Side-chain changes in a minibinder against a bacterial YdhG-like domain-containing protein

Target sequence, possibly one domain of the full protein: MANLEQVYQALRPLLAQHAAVLVVTHDEPEQLYLDTAFLQQNKKPLFFGAVQLKKNYVSYHLMPIYLAPELLDGISAALRARMQGKSCFNFKTVEPELFAELASLTAAGLAYYQQQGYLG

Starting minibinder, 72 residues: SPFTEEELAVIREAVRQAKERLGTDTEDQAHRGAKFFLIDYLDEHLKANSKTRLEAVSAAEAALDKKYDSLQ

Predicted complex (target, then binder):
């Protein structure tokens, strides 16, 4: 519980650092949720990523890797072991080396979105 | 439909469960929780290529926003 708050606070900057070029849809004590200005067929902004403080873990969602799984080709086995589903990573502890790797993956995801015209 | 029957089943279930969140919370809070749930559910259960994944998220969000019973 106290450790999970530290995990959340360690992960939140990985997304928040990109907020100026994204749309902050939710910013609450337990979550940061970022969209882009690109409108999907449903007329809603395209999701980029989110970090959420859950009861037993912190989840880190990154939509670009769901759309482009090849972005994962170079990640470490340790980071891959933390995946849940195709685009979410779960953490229970602060993992500085994995978080640095995840920061790089997040930047690569943003670059992918920019290249595809998904930033709006 | 651009989806297979298996894909539609996953999308329908995602929407059905997301709509349950709309029935118990304030409208704004319910939409926030339901959108997160929908994305998490599709991420975990939808087996599709990346083009179909994007289309599925778009279709499911549209169904949720309109409070419709299905994608049909």
């Amino acid at each position: 519980m106290a450790n999970l708050e530290q995990v959340y606070q360690a992960l939140r900057p990985l997304l928040a650092q990109h907020a100026a070029v994204l749309v902050v849809t939710h910013d609450e004590p337990e979550q940061l949720y970022l969209d882009t200005a690109f409108l999907q067929q449903n007329k809603k902004p395209l999701f980029f990523g989110a970090v959420q403080l859950k009861k037993n873990y912190v989840s880190y969602h990154l939509m670009p890797i769901y759309l482009a799984p090849e972005l994962l080709d170079g990640i470490s086995a340790a980071l891959r072991a933390r995946m849940q589903g195709k685009s979410c990573f779960n953490f229970k502890t602060v993992e500085p080396e994995l978080f640095a790797e995840l920061a790089s993956l997040t930047a690569a995801g943003l670059a992918y979105y920019q290249q595809q015209g998904y930033l709006g | 439909s651009p989806f297979t029957e298996e894909e539609l089943a996953v999308i329908r279930e995602a929407v059905r469960q997301a709509k349950e969140r709309l029935g118990t919370d304030t409208e704004d809070q319910a939409h926030r929780g339901a959108k997160f749930f929908l994305i998490d559910y599709l991420d975990e259960h939808l087996k599709a290529n990346s083009k179909t994944r994007l289309e599925a998220v778009s279709a499911a969000e549209a169904a949720l926003d309109k409070k419709y019973d299905s994608l049909q």

The site on the target included a strand surface bearing His26, Tyr33, Gln52 and His61, and a helical patch with Met63, Tyr66, Leu67 and Tyr112. Its loops supplied Phe47, the polar Gln40 and Asn42, and the positively charged Lys44, Lys54 and Lys86. All structures and binding effects here were computed, and would need experiments to confirm them.

1. With leucine in place of Asp40, the binder's predicted hold on the target was about as firm as that of the running best, the starting design. Leu40, on the binder's second helix, only grazed target Gln84 and Gly85, which suggested little opportunity to bury its hydrocarbon side chain. The starting design had no reliable pose for comparison, and it remained the running best.

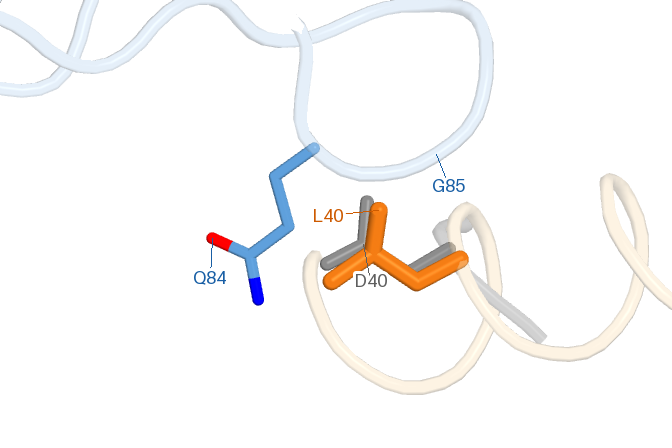
Leucine in place of binder Asp40 near target Gln84 and Gly85, with the old side chain gray, the new one orange and target residues blue, as in all close-ups. The close-ups each come from a single predicted structure, whose polar contacts are dashed; some don't hold up in repeat predictions, and the text doesn't count them.

2. Next to the running best, the variant with histidine in place of Glu61 was predicted to bind worse. The change removed a negative charge from the binder's third helix, but neither design could be placed on the target with confidence, so no contact explained the result.

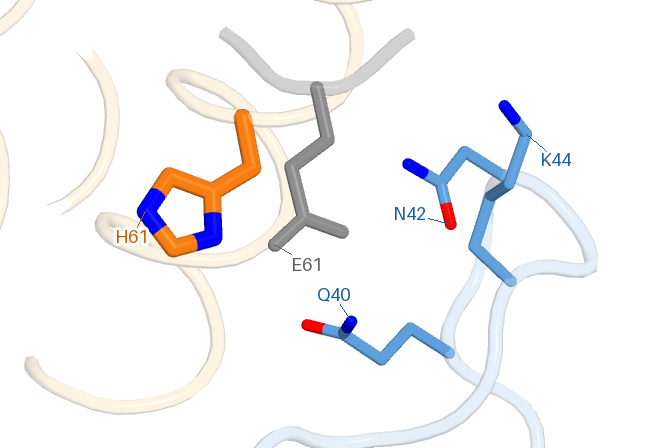
Histidine in place of binder Glu61, with target Gln40, Asn42 and Lys44.

3. Relative to the running best, histidine in place of Phe36 made the modelled interaction weaker. A hydrophobic ring on the binder's second helix became smaller and more polar. That may have cost nonpolar packing, although both poses were too uncertain to show it.

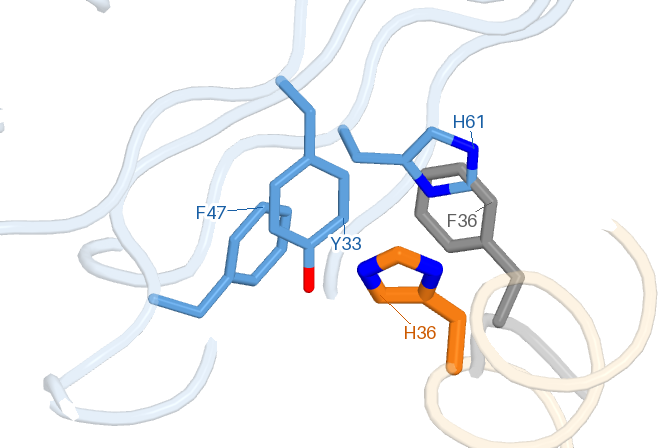
Histidine in place of binder Phe36, with target Tyr33, Phe47 and His61.

4. Tyrosine in place of Leu54 was flagged in the prediction as probably looser than the running best. It put a bulkier, hydroxyl-bearing ring on the binder's third helix. Without a dependable pose for either design, the cause stayed open.

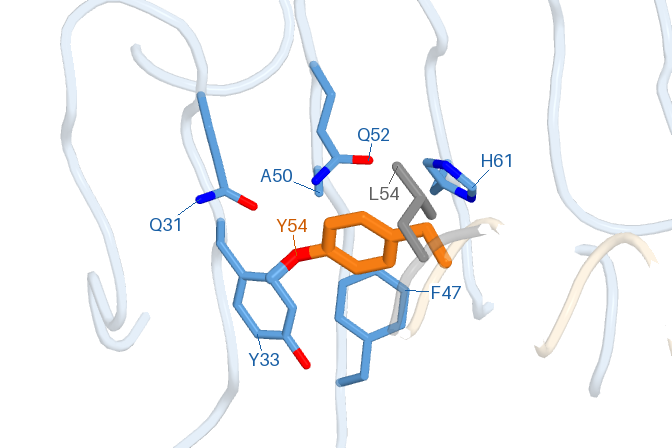
Tyrosine in place of binder Leu54, with target residues including Tyr33, Phe47 and His61.

5. What isoleucine in place of Ser50 and leucine in place of Ser58 did together was reduce predicted binding. Both replaced small polar side chains on the binder's third helix with larger hydrophobic ones. There were no trustworthy contacts to interpret, and the starting design stayed the running best.

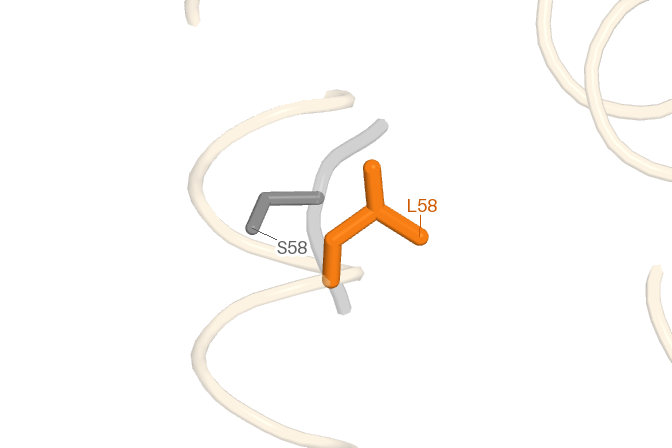
Leucine in place of binder Ser58, with no target residue near enough to draw.

6. Judged against the running best, the variant with lysine in place of Arg32 and aspartate in place of Gly33 had a firmer predicted hold. A well-defined pose appeared. On the binder's second helix, Lys32 hydrogen-bonded to target His26 and lay against both that residue and target Tyr33, while binder Asp33 formed a salt bridge with target Lys54. Lysine's hydrocarbon stem can rest on rings, and aspartate offers a charge that glycine lacks, so either change could have helped. Both were carried forward.

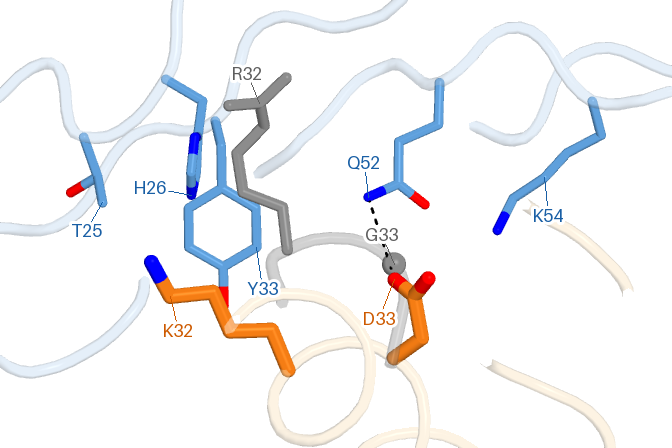
Lysine in place of binder Arg32 and aspartate in place of Gly33, with target residues including His26, Tyr33 and Lys54.

7. With isoleucine in place of Lys35 and arginine in place of Asp65, the design was predicted to bind far worse than the new running best. Binder Lys35, on the second helix, had hydrogen-bonded to target Tyr33, and Asp65, on the third, had formed a salt bridge with target Lys44. The variant had no reliable pose. Isoleucine's side chain cannot hydrogen-bond and arginine would tend to repel lysine, so either change, or both, could have been responsible.

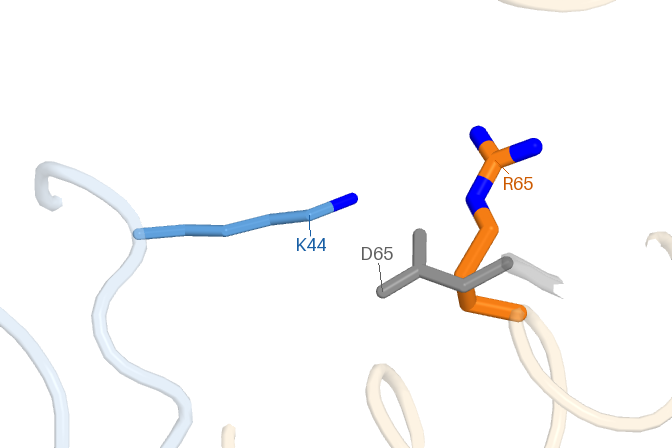
Arginine in place of binder Asp65, with target Lys44.

8. Relative to the running best, asparagine in place of Phe36 made the computed interaction much weaker. The binder's ring had rested against target Phe47 and His61, and without it the pose became uncertain. A short polar amide was probably a poor match for that aromatic surface.

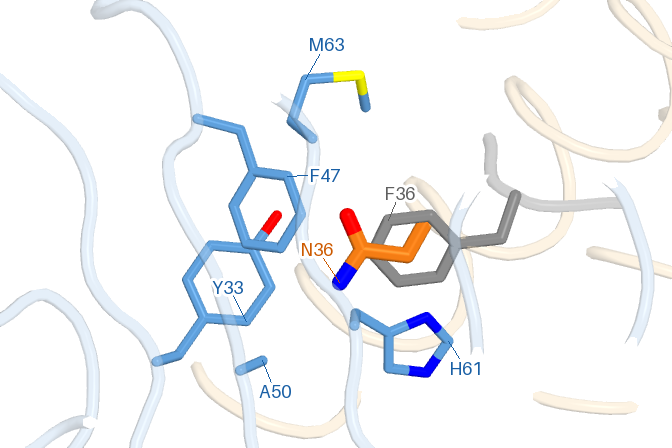
Asparagine in place of binder Phe36, with target residues including Tyr33, Phe47 and His61.

9. Valine in place of Phe36 was flagged as probably far looser than the running best, and the prediction gave no dependable placement. Valine kept the position hydrophobic, but it may have been too short to reach target Phe47 and His61. Its branching next to the backbone also tends to suit helices poorly.

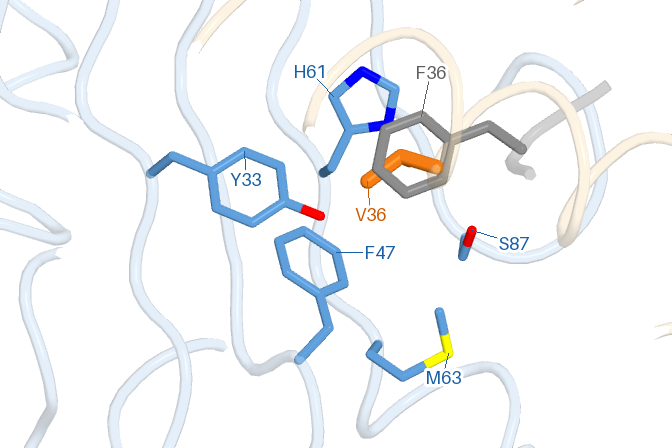
Valine in place of binder Phe36, with target residues including Phe47, His61 and Met63.

10. What leucine in place of Phe36 did was sharply reduce predicted binding, leaving the pose unresolved. Leucine is hydrophobic and favors helices, so those properties were apparently insufficient. The likelier requirement was the size and flat face of the phenyl ring against the target's own rings.

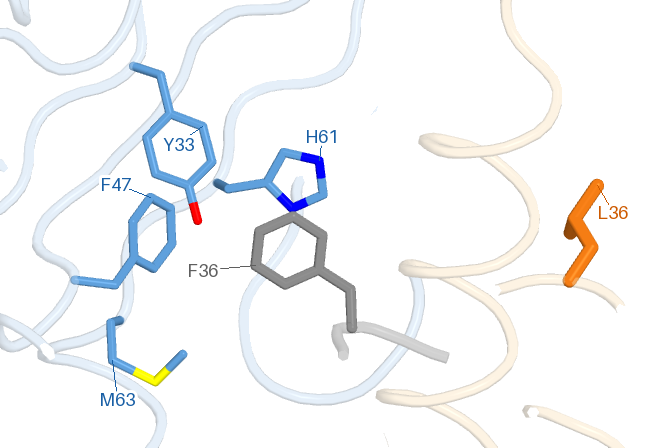
Leucine in place of binder Phe36, with target Tyr33, Phe47, His61 and Met63.

11. Judged against the running best, isoleucine in place of Phe36 gave a looser predicted hold. Again an aliphatic side chain seemed unable to replace the ring's packing against target Phe47 and His61. The loss was less severe than with valine or leucine, a difference the uncertain pose could not explain.

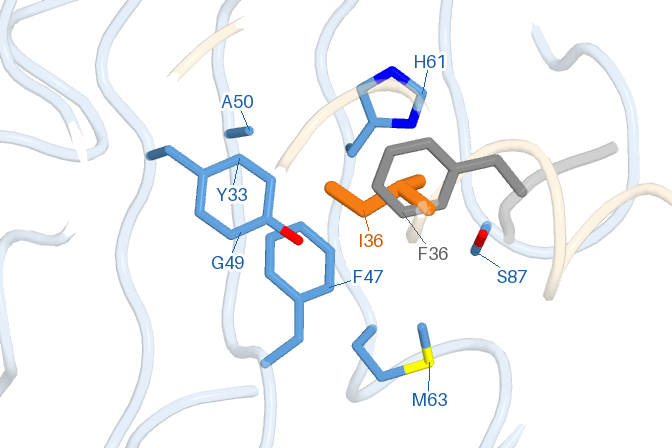
Isoleucine in place of binder Phe36, with target residues including Tyr33, Phe47 and His61.

12. Next to the running best, the variant with alanine in place of Asp28 and glutamate in place of Val57 was expected to bind worse. Binder Asp28, on the second helix, had only brushed target His26, whereas Val57, on the third, had sat against target Tyr66. The variant could not be placed reliably. Introducing a charge at a nonpolar contact was a plausible cost, but the paired changes left the blame unassigned.

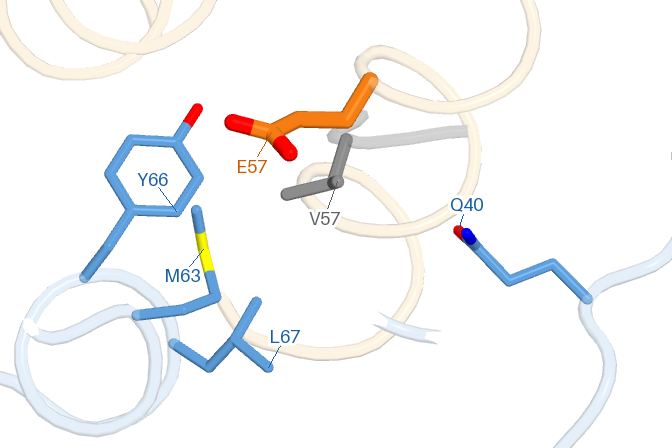
Glutamate in place of binder Val57, with target Gln40, Met63, Tyr66 and Leu67.

13. Relative to the running best, glycine in place of Asp33 made the modelled interaction weaker. This reversal removed the carboxylate that had paired with target Lys54, and the pose lost definition. Because binder Lys32 stayed, the comparison showed a contribution from Asp33 itself, probably through its salt bridge and perhaps also because glycine destabilizes helices.

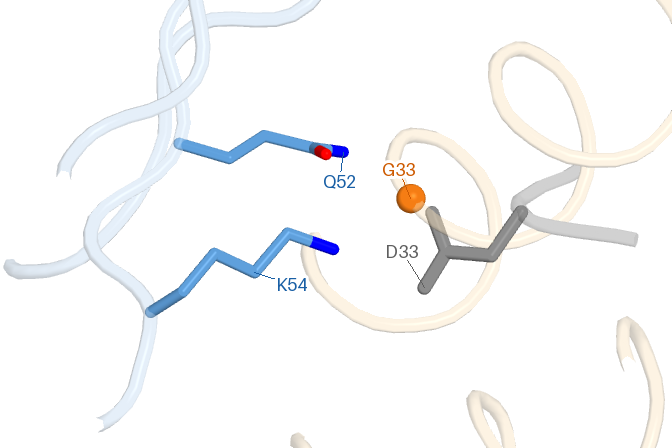
Glycine in place of binder Asp33, with target Gln52 and Lys54.

14. What glutamate in place of Asp28 did was greatly boost predicted binding. Where aspartate had scarcely reached target His26, glutamate hydrogen-bonded to it, suggesting that one extra methylene brought the same charge within range. Contacts shifted elsewhere too: binder Leu42 gained packing against target Tyr66, and binder Arg53 gained a backbone hydrogen bond to it. Binder Leu54 and Ser58 lost their packing against target Leu46 and Asn42, respectively. This variant became the running best.

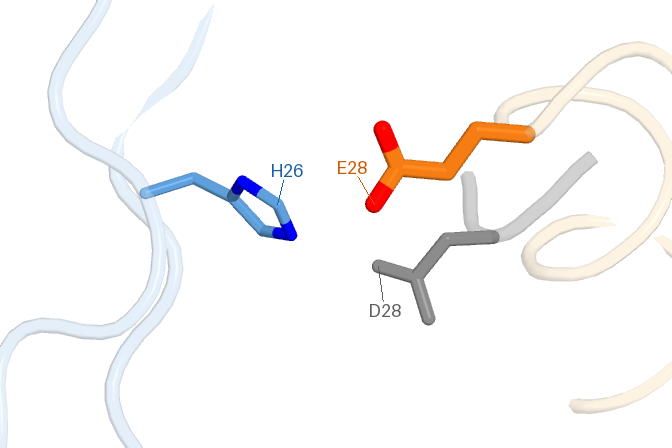
Glutamate in place of binder Asp28, with target His26.

15. With histidine in place of Glu61, now tried on this running best, the predicted hold was far looser. Binder Glu61 had hydrogen-bonded to target Asn42, while the variant had no trustworthy pose. Histidine may have lacked the reach or charge suited to that polar loop, which would also fit the loss in trial 2.

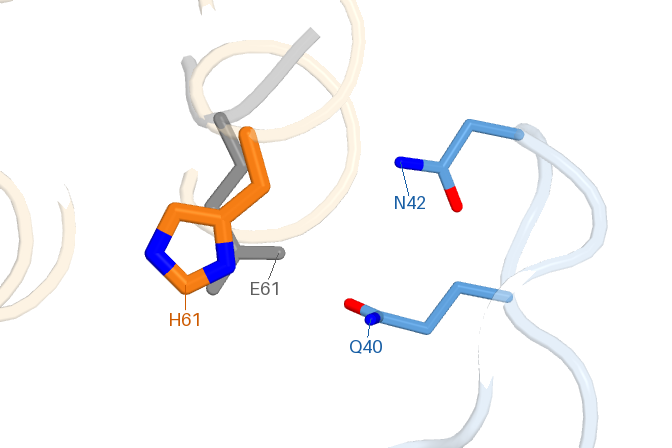
Histidine in place of binder Glu61, with target Gln40 and Asn42.

16. Next to the running best, the variant with phenylalanine in place of Arg53 and alanine in place of Val57 was predicted to bind far worse. On the binder's third helix, Arg53 had lain against target Tyr66 and hydrogen-bonded to its backbone, while Val57 had nestled against target Met63 and Tyr66. The variant's placement was uncertain. Losing arginine's hydrogen-bond donors or valine's bulk could each have mattered, and the trial did not separate them.

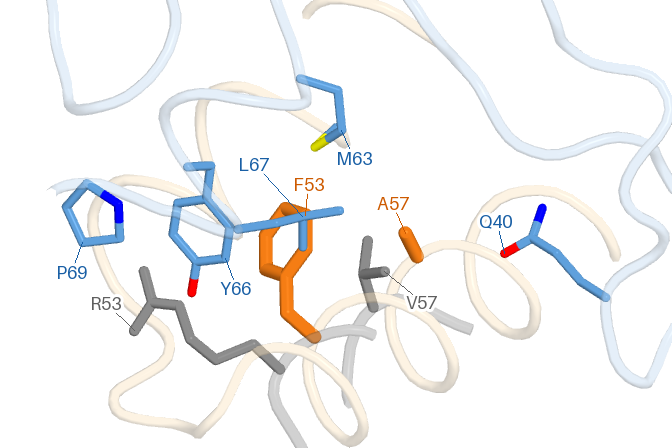
Phenylalanine in place of binder Arg53 and alanine in place of Val57, with target residues including Met63, Tyr66 and Leu67.

17. Relative to the running best, tyrosine in place of Phe36 made the computed interaction much weaker. Binder Phe36 had fitted among target Tyr33, Phe47 and His61, and adding just a hydroxyl left no reliable pose. Aromatic character alone was therefore not enough. The hydroxyl may have crowded the site or been buried without a suitable partner.

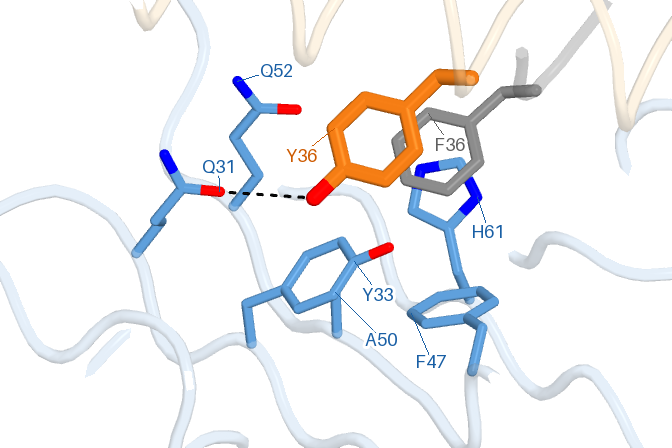
Tyrosine in place of binder Phe36, with target residues including Tyr33, Phe47, Gln52 and His61.

18. Glycine in place of Asp43 was flagged in the prediction as probably much tighter than the running best. On the binder's second helix, Asp43 had pressed against target Tyr66 and Lys86, which glycine only skimmed. Meanwhile binder Glu44 gained packing and a salt bridge with target Lys86, and binder Ile39 gained packing against target Phe47. Removing the side chain may have let these neighbors settle onto the target, outweighing glycine's usual cost in a helix. The change was kept.

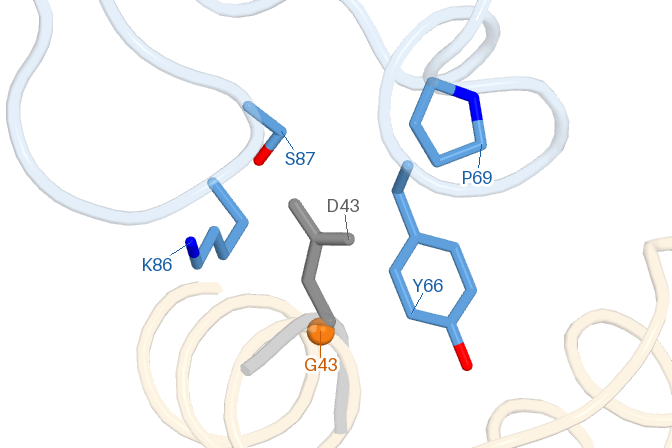
Glycine in place of binder Asp43, with target Tyr66, Pro69, Lys86 and Ser87.

The best design overall was the variant from trial 18, which carried Glu28, Lys32, Asp33 and Gly43. It was predicted to bind far better than the start, with a confidently modelled interface.

Final sequence: SPFTEEELAVIREAVRQAKERLGTDTEEQAHKDAKFFLIDYLGEHLKANSKTRLEAVSAAEAALDKKYDSLQ

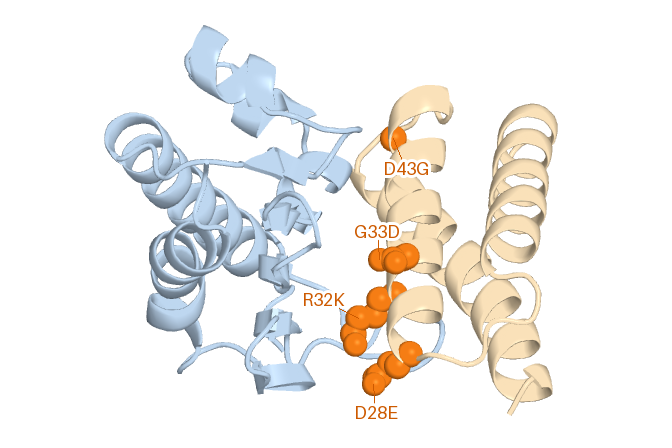
The whole final complex, with the target pale blue, the binder pale orange and side chains that differ from the start as orange spheres.

On the binder's second helix, the predictions favored phenylalanine at position 36, set against target Tyr33, Phe47, Gln52 and His61. Around it they favored glutamate at 28 to reach target His26, aspartate at 33 to pair with target Lys54, and glycine at 43, apparently leaving room for binder Ile39 and Glu44 to engage. Binder Lys32 also met target His26 and Tyr33, though its own contribution was never isolated.

On the third helix, the favored design kept Arg53 and a hydrophobic Val57 against target Tyr66, and an acidic Asp65 opposite target Lys44. Its small polar Ser50 and Ser58 hydrogen-bonded to target Tyr112 and Asn42, respectively. All of these were tested only in paired changes. Single changes supported glutamate over histidine at binder position 61, although its hydrogen bond was not among the final contacts, and leucine over tyrosine at 54, which finally lay against target Leu67 and Tyr118. The predictions argued against stripping away the acids that faced target Lys44 and Lys54, against enlarging both serines into hydrophobic residues, and most consistently against replacing Phe36, even with a side chain as similar as tyrosine.